# Redesigning a minibinder for a Helicobacter ankyrin repeat protein

The target is an ankyrin repeat domain-containing protein from Helicobacter apodemus.

Target sequence: MNFYENDCFDEKISKEELKVAIENRDNEFVIDFLEFNKHIGWNKSDFIELKECAENCNNKEIIEAINNSGLIE

Starting binder: SKQAVLRALKLAKQIFKILKKLVKQGLKSAAPLIPILSQLLKRVLKRIAKYVIKNFNGDKRAKEIIKFIDNNENVSVKEFEEIIKYLAKRVLQ

The predicted pose of the binder on its target:
């Protein structure tokens, strides 16, 4: 049974996974993650890196989402 | 896409892990977070269920999951767990 114990221990959402999602325009995932993170807290520098990634690949929706999130102010 | 739904499933599991912990602890200071995380979890699970409907010939149980989520403001930890278990089974086949 892998759902409950092994999956929980094996997987956290990494900064790299967020960057890949931004590049691939999986914007729903990124936006949901931003909302989730308001309550569990990555630091500001992580979101500055994600904003840079969105800027480099011209993902305007995610640039705006990060700007409006309050996570980098 | 399959990669997008795998990311969504991973996020759903993380939201559920925190939600389950908050409900178990019963702390008054955390109580406002429970409906926020529950609503977010519903949104993510609906997206996964829509993928399962599309990719598994209109899967009846995934359709029922969407209706259940839409018709019930309050979904218990047990109910979320069963939904996640089923959707993960379909996605990870």
């Amino acid at each position: 049974m892998n759902f409950y114990e092994n999956d929980c221990f094996d997987e956290k959402i990494s900064k790299e996974e967020l960057k890949v999602a931004i590049e691939n325009r999986d914007n729903e995932f990124v936006i949901d993650f931003l909302e989730f993170n308001k309550h569990i807290g990555w630091n500001k520098s992580d979101f500055i890196e994600l904003k840079e990634c969105a800027e480099n690949c011209n993902n305007k929706e995610i640039i705006e989402a990060i700007n409006n999130s309050g996570l980098i102010e | 896409s399959k990669q997008a739904v795998l990311r969504a499933l991973k996020l759903a599991k993380q939201i559920f892990k925190i939600l389950k912990k908050l409900v178990k602890q019963g702390l008054k200071s955390a109580a406002p977070l429970i409906p926020i995380l529950s609503q977010l979890l519903k949104r993510v699970l609906k997206r996964i269920a829509k993928y399962v409907i599309k990719n598994f010939n209109g899967d009846k149980r995934a359709k029922e999951i969407i209706k259940f989520i839409d018709n019930n403001e309050n979904v218990s930890v047990k109910e979320f767990e069963e939904i996640i278990k089923y959707l993960a089974k379909r996605v990870l086949q």

Every structure and every gain, loss or tie described here was computed rather than measured.

## 1. R7→K/R47→A/A88→Y

The R7→K/R47→A/A88→Y variant was predicted to bind far worse than the running best, here the starting design. Binder R7, in helix 1, had formed a salt bridge with target D26, and R47, in helix 2, with target E28 and D32. Position 88 had no lasting contact. The variant could not be placed reliably, but weakening these charge pairs was a plausible cause.

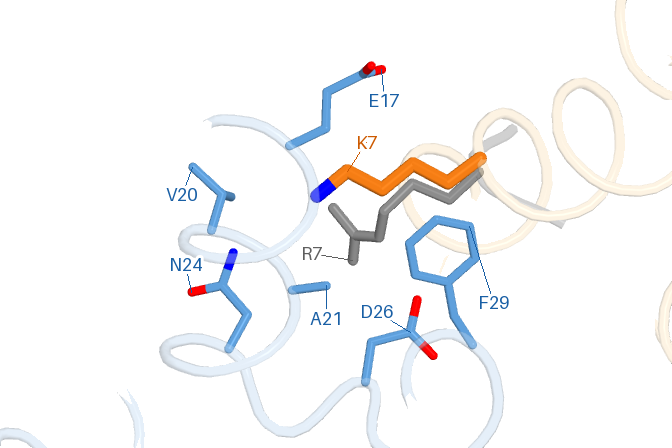
R7→K overlaid on the earlier pose near target A21, D26 and F29, with the old side chain gray, the new one orange and target residues blue. Dashes in these pictures mark polar contacts in a single prediction; the text goes by what most predictions agree on, which may be fewer bonds.

## 2. A4→T/K13→E/R47→K

A4→T/K13→E/R47→K produced looser predicted binding than the running best. T4 made fuller contact with target D26. However, E13 turned a salt bridge with target D7 into a meeting of like charges, though it touched F9. K47 held target D32 but lost E28, perhaps because lysine lacks arginine's broad charged tip.

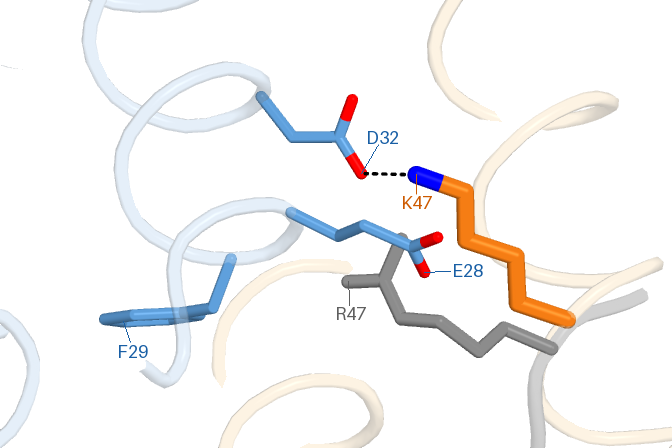
R47→K beside target E28, F29 and D32.

## 3. L33→I/L40→M/E81→A

With L33→I/L40→M/E81→A, predicted binding moved downward. In helix 2, I33 still met target H39, while M40 kept target E35 and F36 but lost D32. In helix 4, A81 gave up target Y4. Either loss could have mattered.

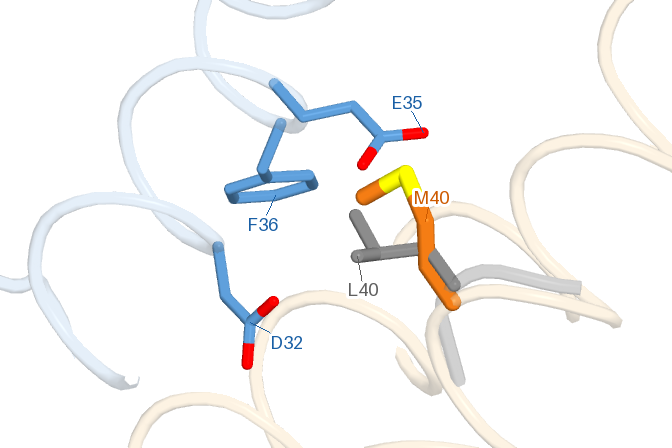
L40→M beside target D32, E35 and F36.

## 4. R7→W/K85→Q

The R7→W/K85→Q variant was a worse binder than the running best in the model. W7 spread onto target E17 and V20 but could not form the D26 salt bridge, and binder K10 lost its packing against E17. Q85 dropped a faint contact with target F3. Extra surface apparently did not make up for these losses.

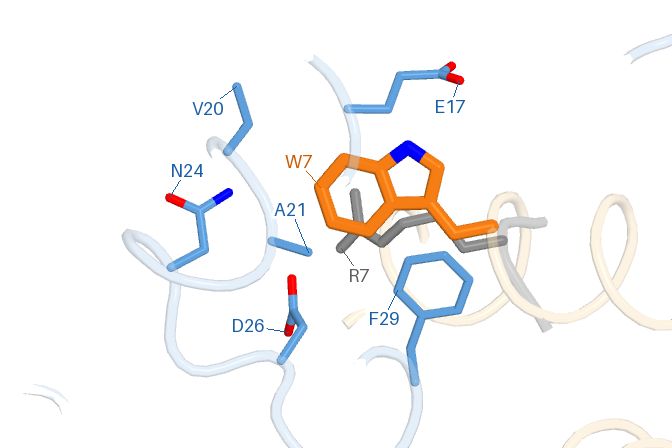
R7→W among target E17, V20, A21, D26 and F29.

## 5. R7→N/R47→E/E81→M

R7→N/R47→E/E81→M gave much looser predicted binding, with no dependable model of the complex. Asparagine removed the charge facing target D26, and glutamate at 47 would be expected to repel target E28 and D32. The effect of M81, at a position that had touched target Y4, was unknown.

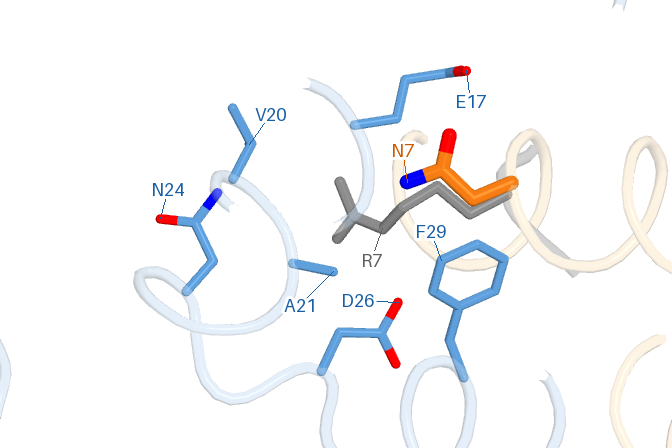
R7→N overlaid on the earlier pose near target A21, D26 and F29.

## 6. I18→E/L27→A/N74→D

For I18→E/L27→A/N74→D, the predicted direction was upward, and this variant became the running best. E18, in helix 1, lay against target F36 as isoleucine had. Loop positions 27 and 74 made no sustained target contact before or after. The contacts did not explain the gain.

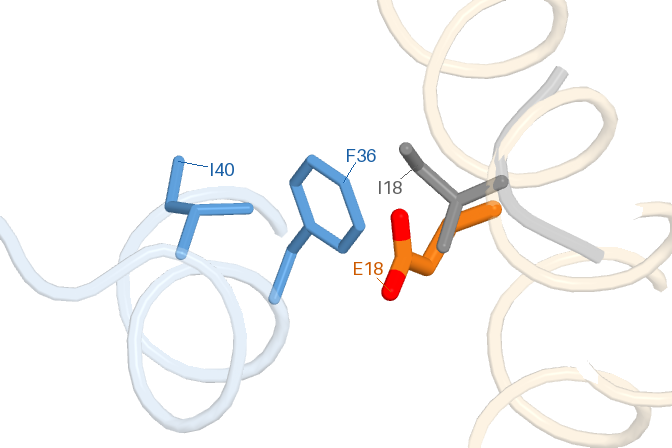
I18→E beside target F36 and I40.

## 7. Q14→L/Q39→K/K50→R

The Q14→L/Q39→K/K50→R variant was predicted to bind about as well as the running best, and was not kept. Binder Q14 had hydrogen-bonded to the backbone of target E11. Leucine lost that bond but rested against E11 and K12 as well as I13 and F36, possibly an even trade. Positions 39 and 50 stayed off the interface.

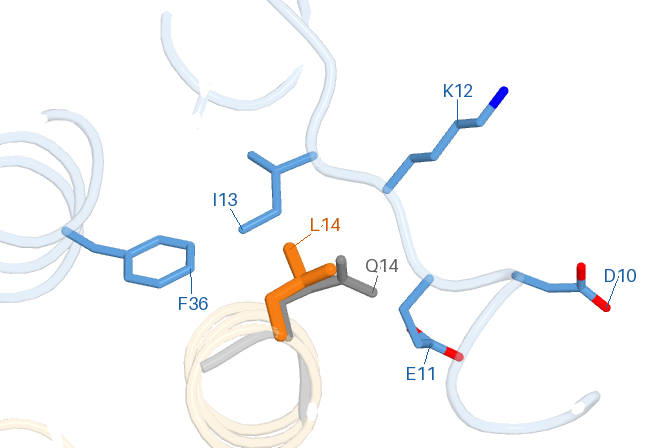
Q14→L among target E11, K12, I13 and F36.

## 8. K13→L/Q14→H/R47→F

K13→L/Q14→H/R47→F loosened predicted binding greatly, leaving the binder's placement uncertain. In the running best, K13 touched target F3 and Q14 bonded to the E11 backbone. Since leucine at 14 had been tolerated, the lost salt bridges from R47 to target E28 and D32 were a likelier suspect than that bond.

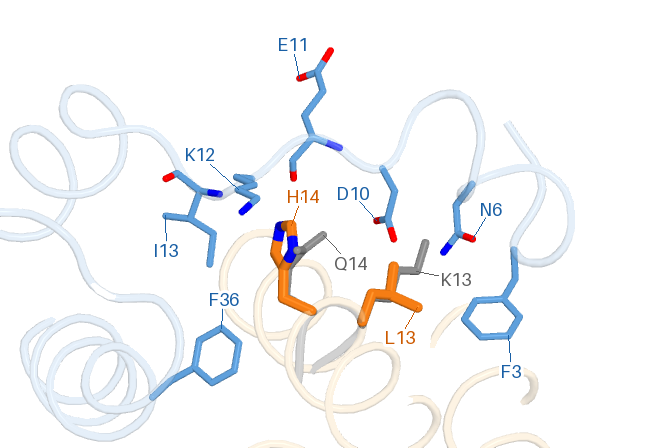
Q14→H and K13→L overlaid on the earlier pose near target F3, E11, I13 and F36.

## 9. L33→I/L92→N

L33→I/L92→N left predicted binding about level, and the running best stayed. I33 preserved the contact with target H39, position 92 made no stable contact, and binder K10 and Q14 gained packing against target K12. This suggested that the decline in variant 3 came from its other replacements.

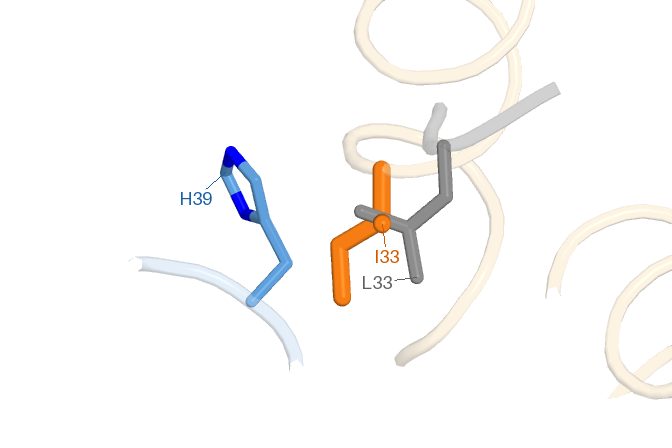
L33→I beside target H39.

## 10. R7→M/K10→S/K17→E

The R7→M/K10→S/K17→E variant was computed to be a far worse binder than the running best. M7 lay against target E17, A21 and F29 but lost D26. S10 kept target I13 but lost the salt bridge to E17, and position 17 no longer grazed target D10. Stripping positive charge from helix 1 probably suited this acidic surface poorly.

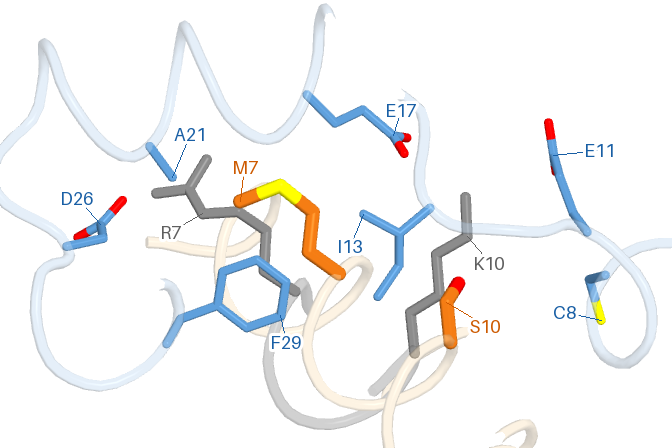
R7→M and K10→S near target I13, E17, A21, D26 and F29.

## 11. I15→V/L40→F/I84→V

I15→V/L40→F/I84→V produced looser modelled binding than the running best. V15 and F40 kept their partners, including target F36, but the shorter V84 lost target F3. Binder V44 left target D32, and Q14 moved its hydrogen bond from the backbone of target E11 to that of I13. The changed side-chain sizes may have shifted the fit.

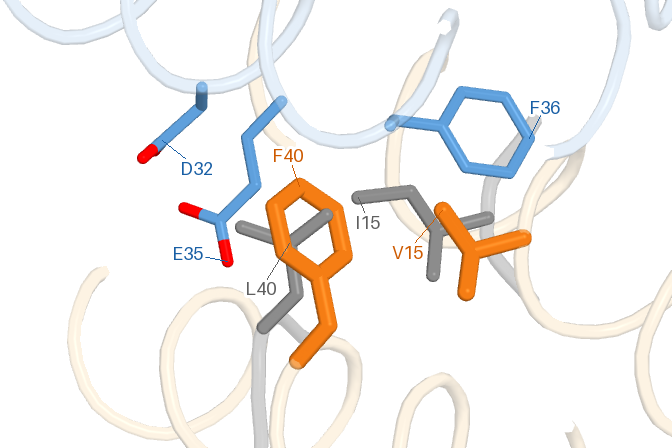
L40→F and I15→V near target D32, E35 and F36.

## 12. L11→T/K13→Y/L40→N

With L11→T/K13→Y/L40→N, predicted binding fell steeply and no trustworthy pose emerged. Binder L11 had nestled among target I13, F29, D32, F33 and F36, with L40 also against F36 and K13 against F3. Polar threonine and asparagine would likely cover the central hydrophobic patch poorly.

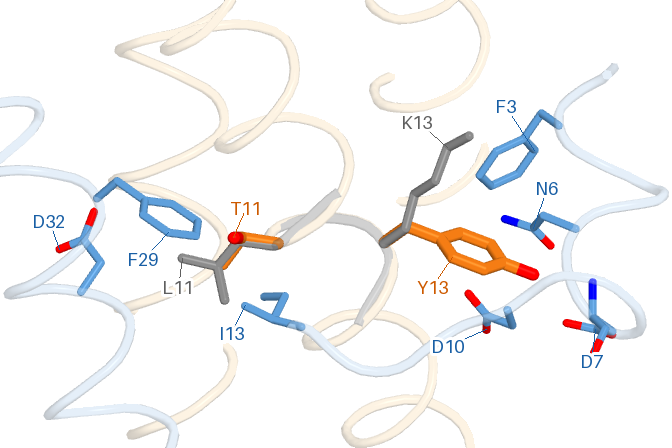
K13→Y and L11→T overlaid on the earlier pose near target F3, I13, F29 and D32.

## 13. R7→Q/L40→M/R43→Y

The R7→Q/L40→M/R43→Y variant was predicted to be far worse than the running best, and could not be positioned with confidence. It removed the charges that paired binder R7 with target D26 and binder R43 with target D32 and E35. M40 had also appeared in the milder decline of variant 3, so the lost arginines plausibly added to the damage.

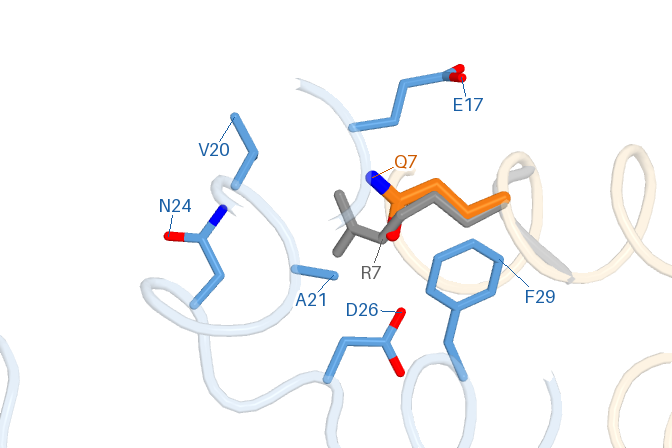
R7→Q overlaid on the earlier pose near target A21, D26 and F29.

## 14. V52→I/L92→N

V52→I/L92→N gave predicted binding roughly equivalent to the running best, and was not carried forward. Neither position, in helices 2 and 4, engaged the target consistently before or after, which fitted the neutral result.

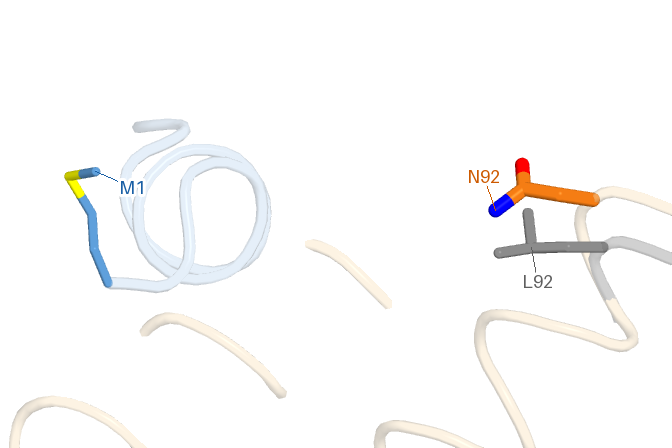
L92→N with target M1.

## 15. A8→I/R47→H/K85→H

For A8→I/R47→H/K85→H, the predicted direction was sharply downward. I8 made fuller contact with target F29, but binder R7 lost its packing against D26, and H85 lost a slight touch on target Y4. H47 hydrogen-bonded to target E28 but formed no salt bridge with E28 or D32. Shorter and mostly neutral, histidine seemed a poor substitute for arginine.

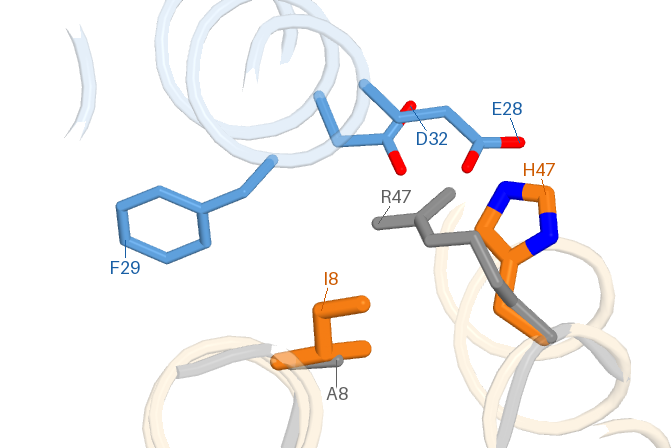
R47→H and A8→I near target E28, F29 and D32, with the old binder overlaid on the new pose.

## 16. L11→F/R43→Q

The L11→F/R43→Q variant was expected to bind far worse than the running best, and its pose was unresolved. A rigid ring at 11 may have crowded target F29, F33 and F36, while glutamine at 43 could not form salt bridges with target D32 and E35. The two effects could not be separated.

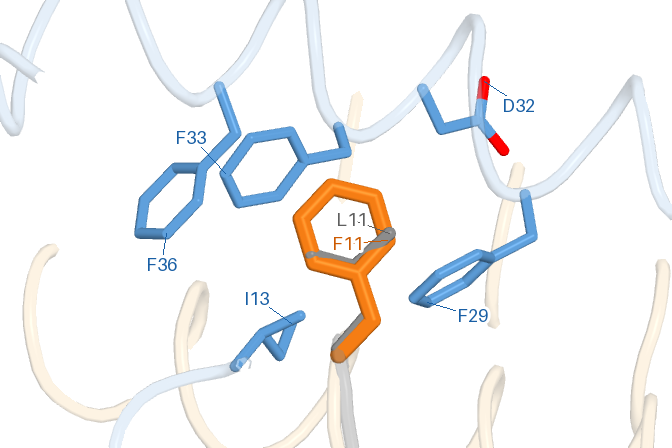
L11→F overlaid on the earlier pose among target I13, F29, D32, F33 and F36.

## 17. R7→H/K13→E

R7→H/K13→E produced much looser predicted binding than the running best. H7 retained only target F29, losing A21 and the D26 salt bridge. E13 moved from target F3 to Y4 and F9. Both replacements made the binder less positive, probably a handicap against this acidic target.

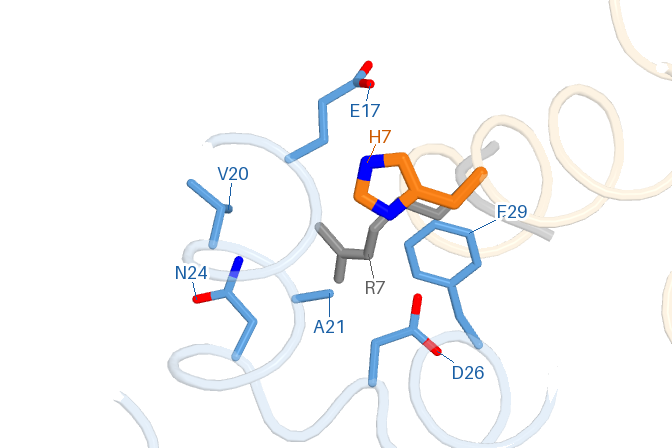
R7→H near target A21, D26 and F29.

## 18. L11→M/K13→V

With L11→M/K13→V, predicted binding moved upward, and the variant became the running best. M11 kept target I13, F29, D32 and F33 but let go of F36, while V13 lay against target F9 instead of F3. Flexible methionine may have fitted the hydrophobic patch more comfortably, or compact valine may have suited the F9 ring. Neither was tested alone.

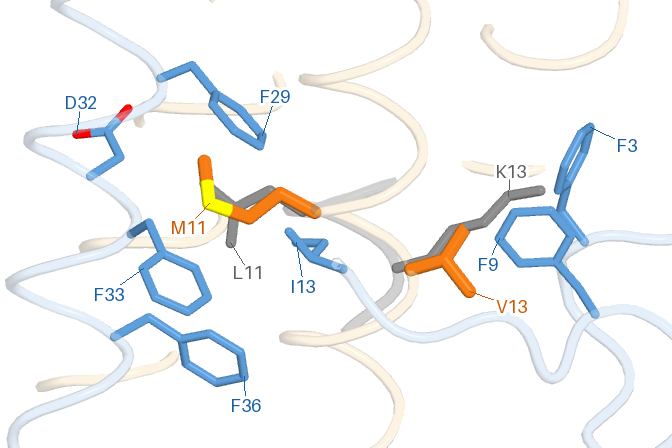
L11→M and K13→V among target F3, F9, I13, F29, D32, F33 and F36.

## The final design and what the target favors

The best design overall was variant 18, carrying L11→M/K13→V/I18→E/L27→A/N74→D. It was predicted to bind far better than the start, with a confidently modelled interface.

Final binder: SKQAVLRALKMAVQIFKELKKLVKQGAKSAAPLIPILSQLLKRVLKRIAKYVIKNFNGDKRAKEIIKFIDNNEDVSVKEFEEIIKYLAKRVLQ

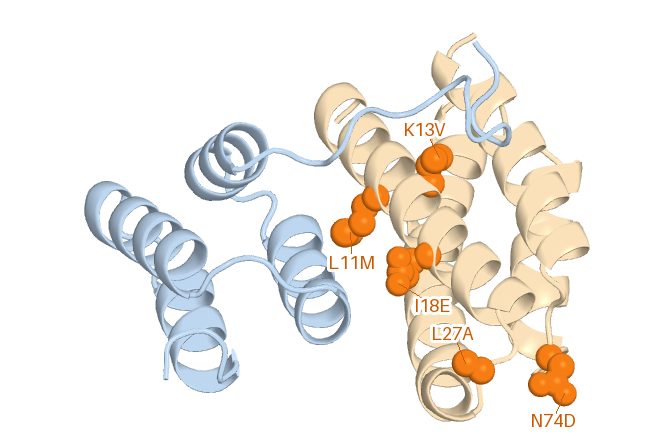
The final complex, with the target pale blue, the binder pale orange and side chains that differ from the start as orange spheres.

The predictions favored a hydrophobic center ringed by positive charge. Binder R7 paired with target D26, K10 with E11 and E17, R43 with D32, and R47 with E28 and D32. Every variant that replaced one of these fared worse, even with lysine at 7 or 47, although other replacements always came along.

At the center, the models preferred methionine or leucine at binder 11, facing target I13, F29 and F33, and leucine at 40, with I15 and L37 also covering target F36. Position 14 accepted glutamine or leucine, 33 accepted leucine or isoleucine, and valine at 13 and glutamate at 18 each belonged to an improved variant.

The predictions argued against polar or aromatic side chains at 11 and 40, against glutamate at 13 or 47, and against trading the arginines' salt bridges for extra packing.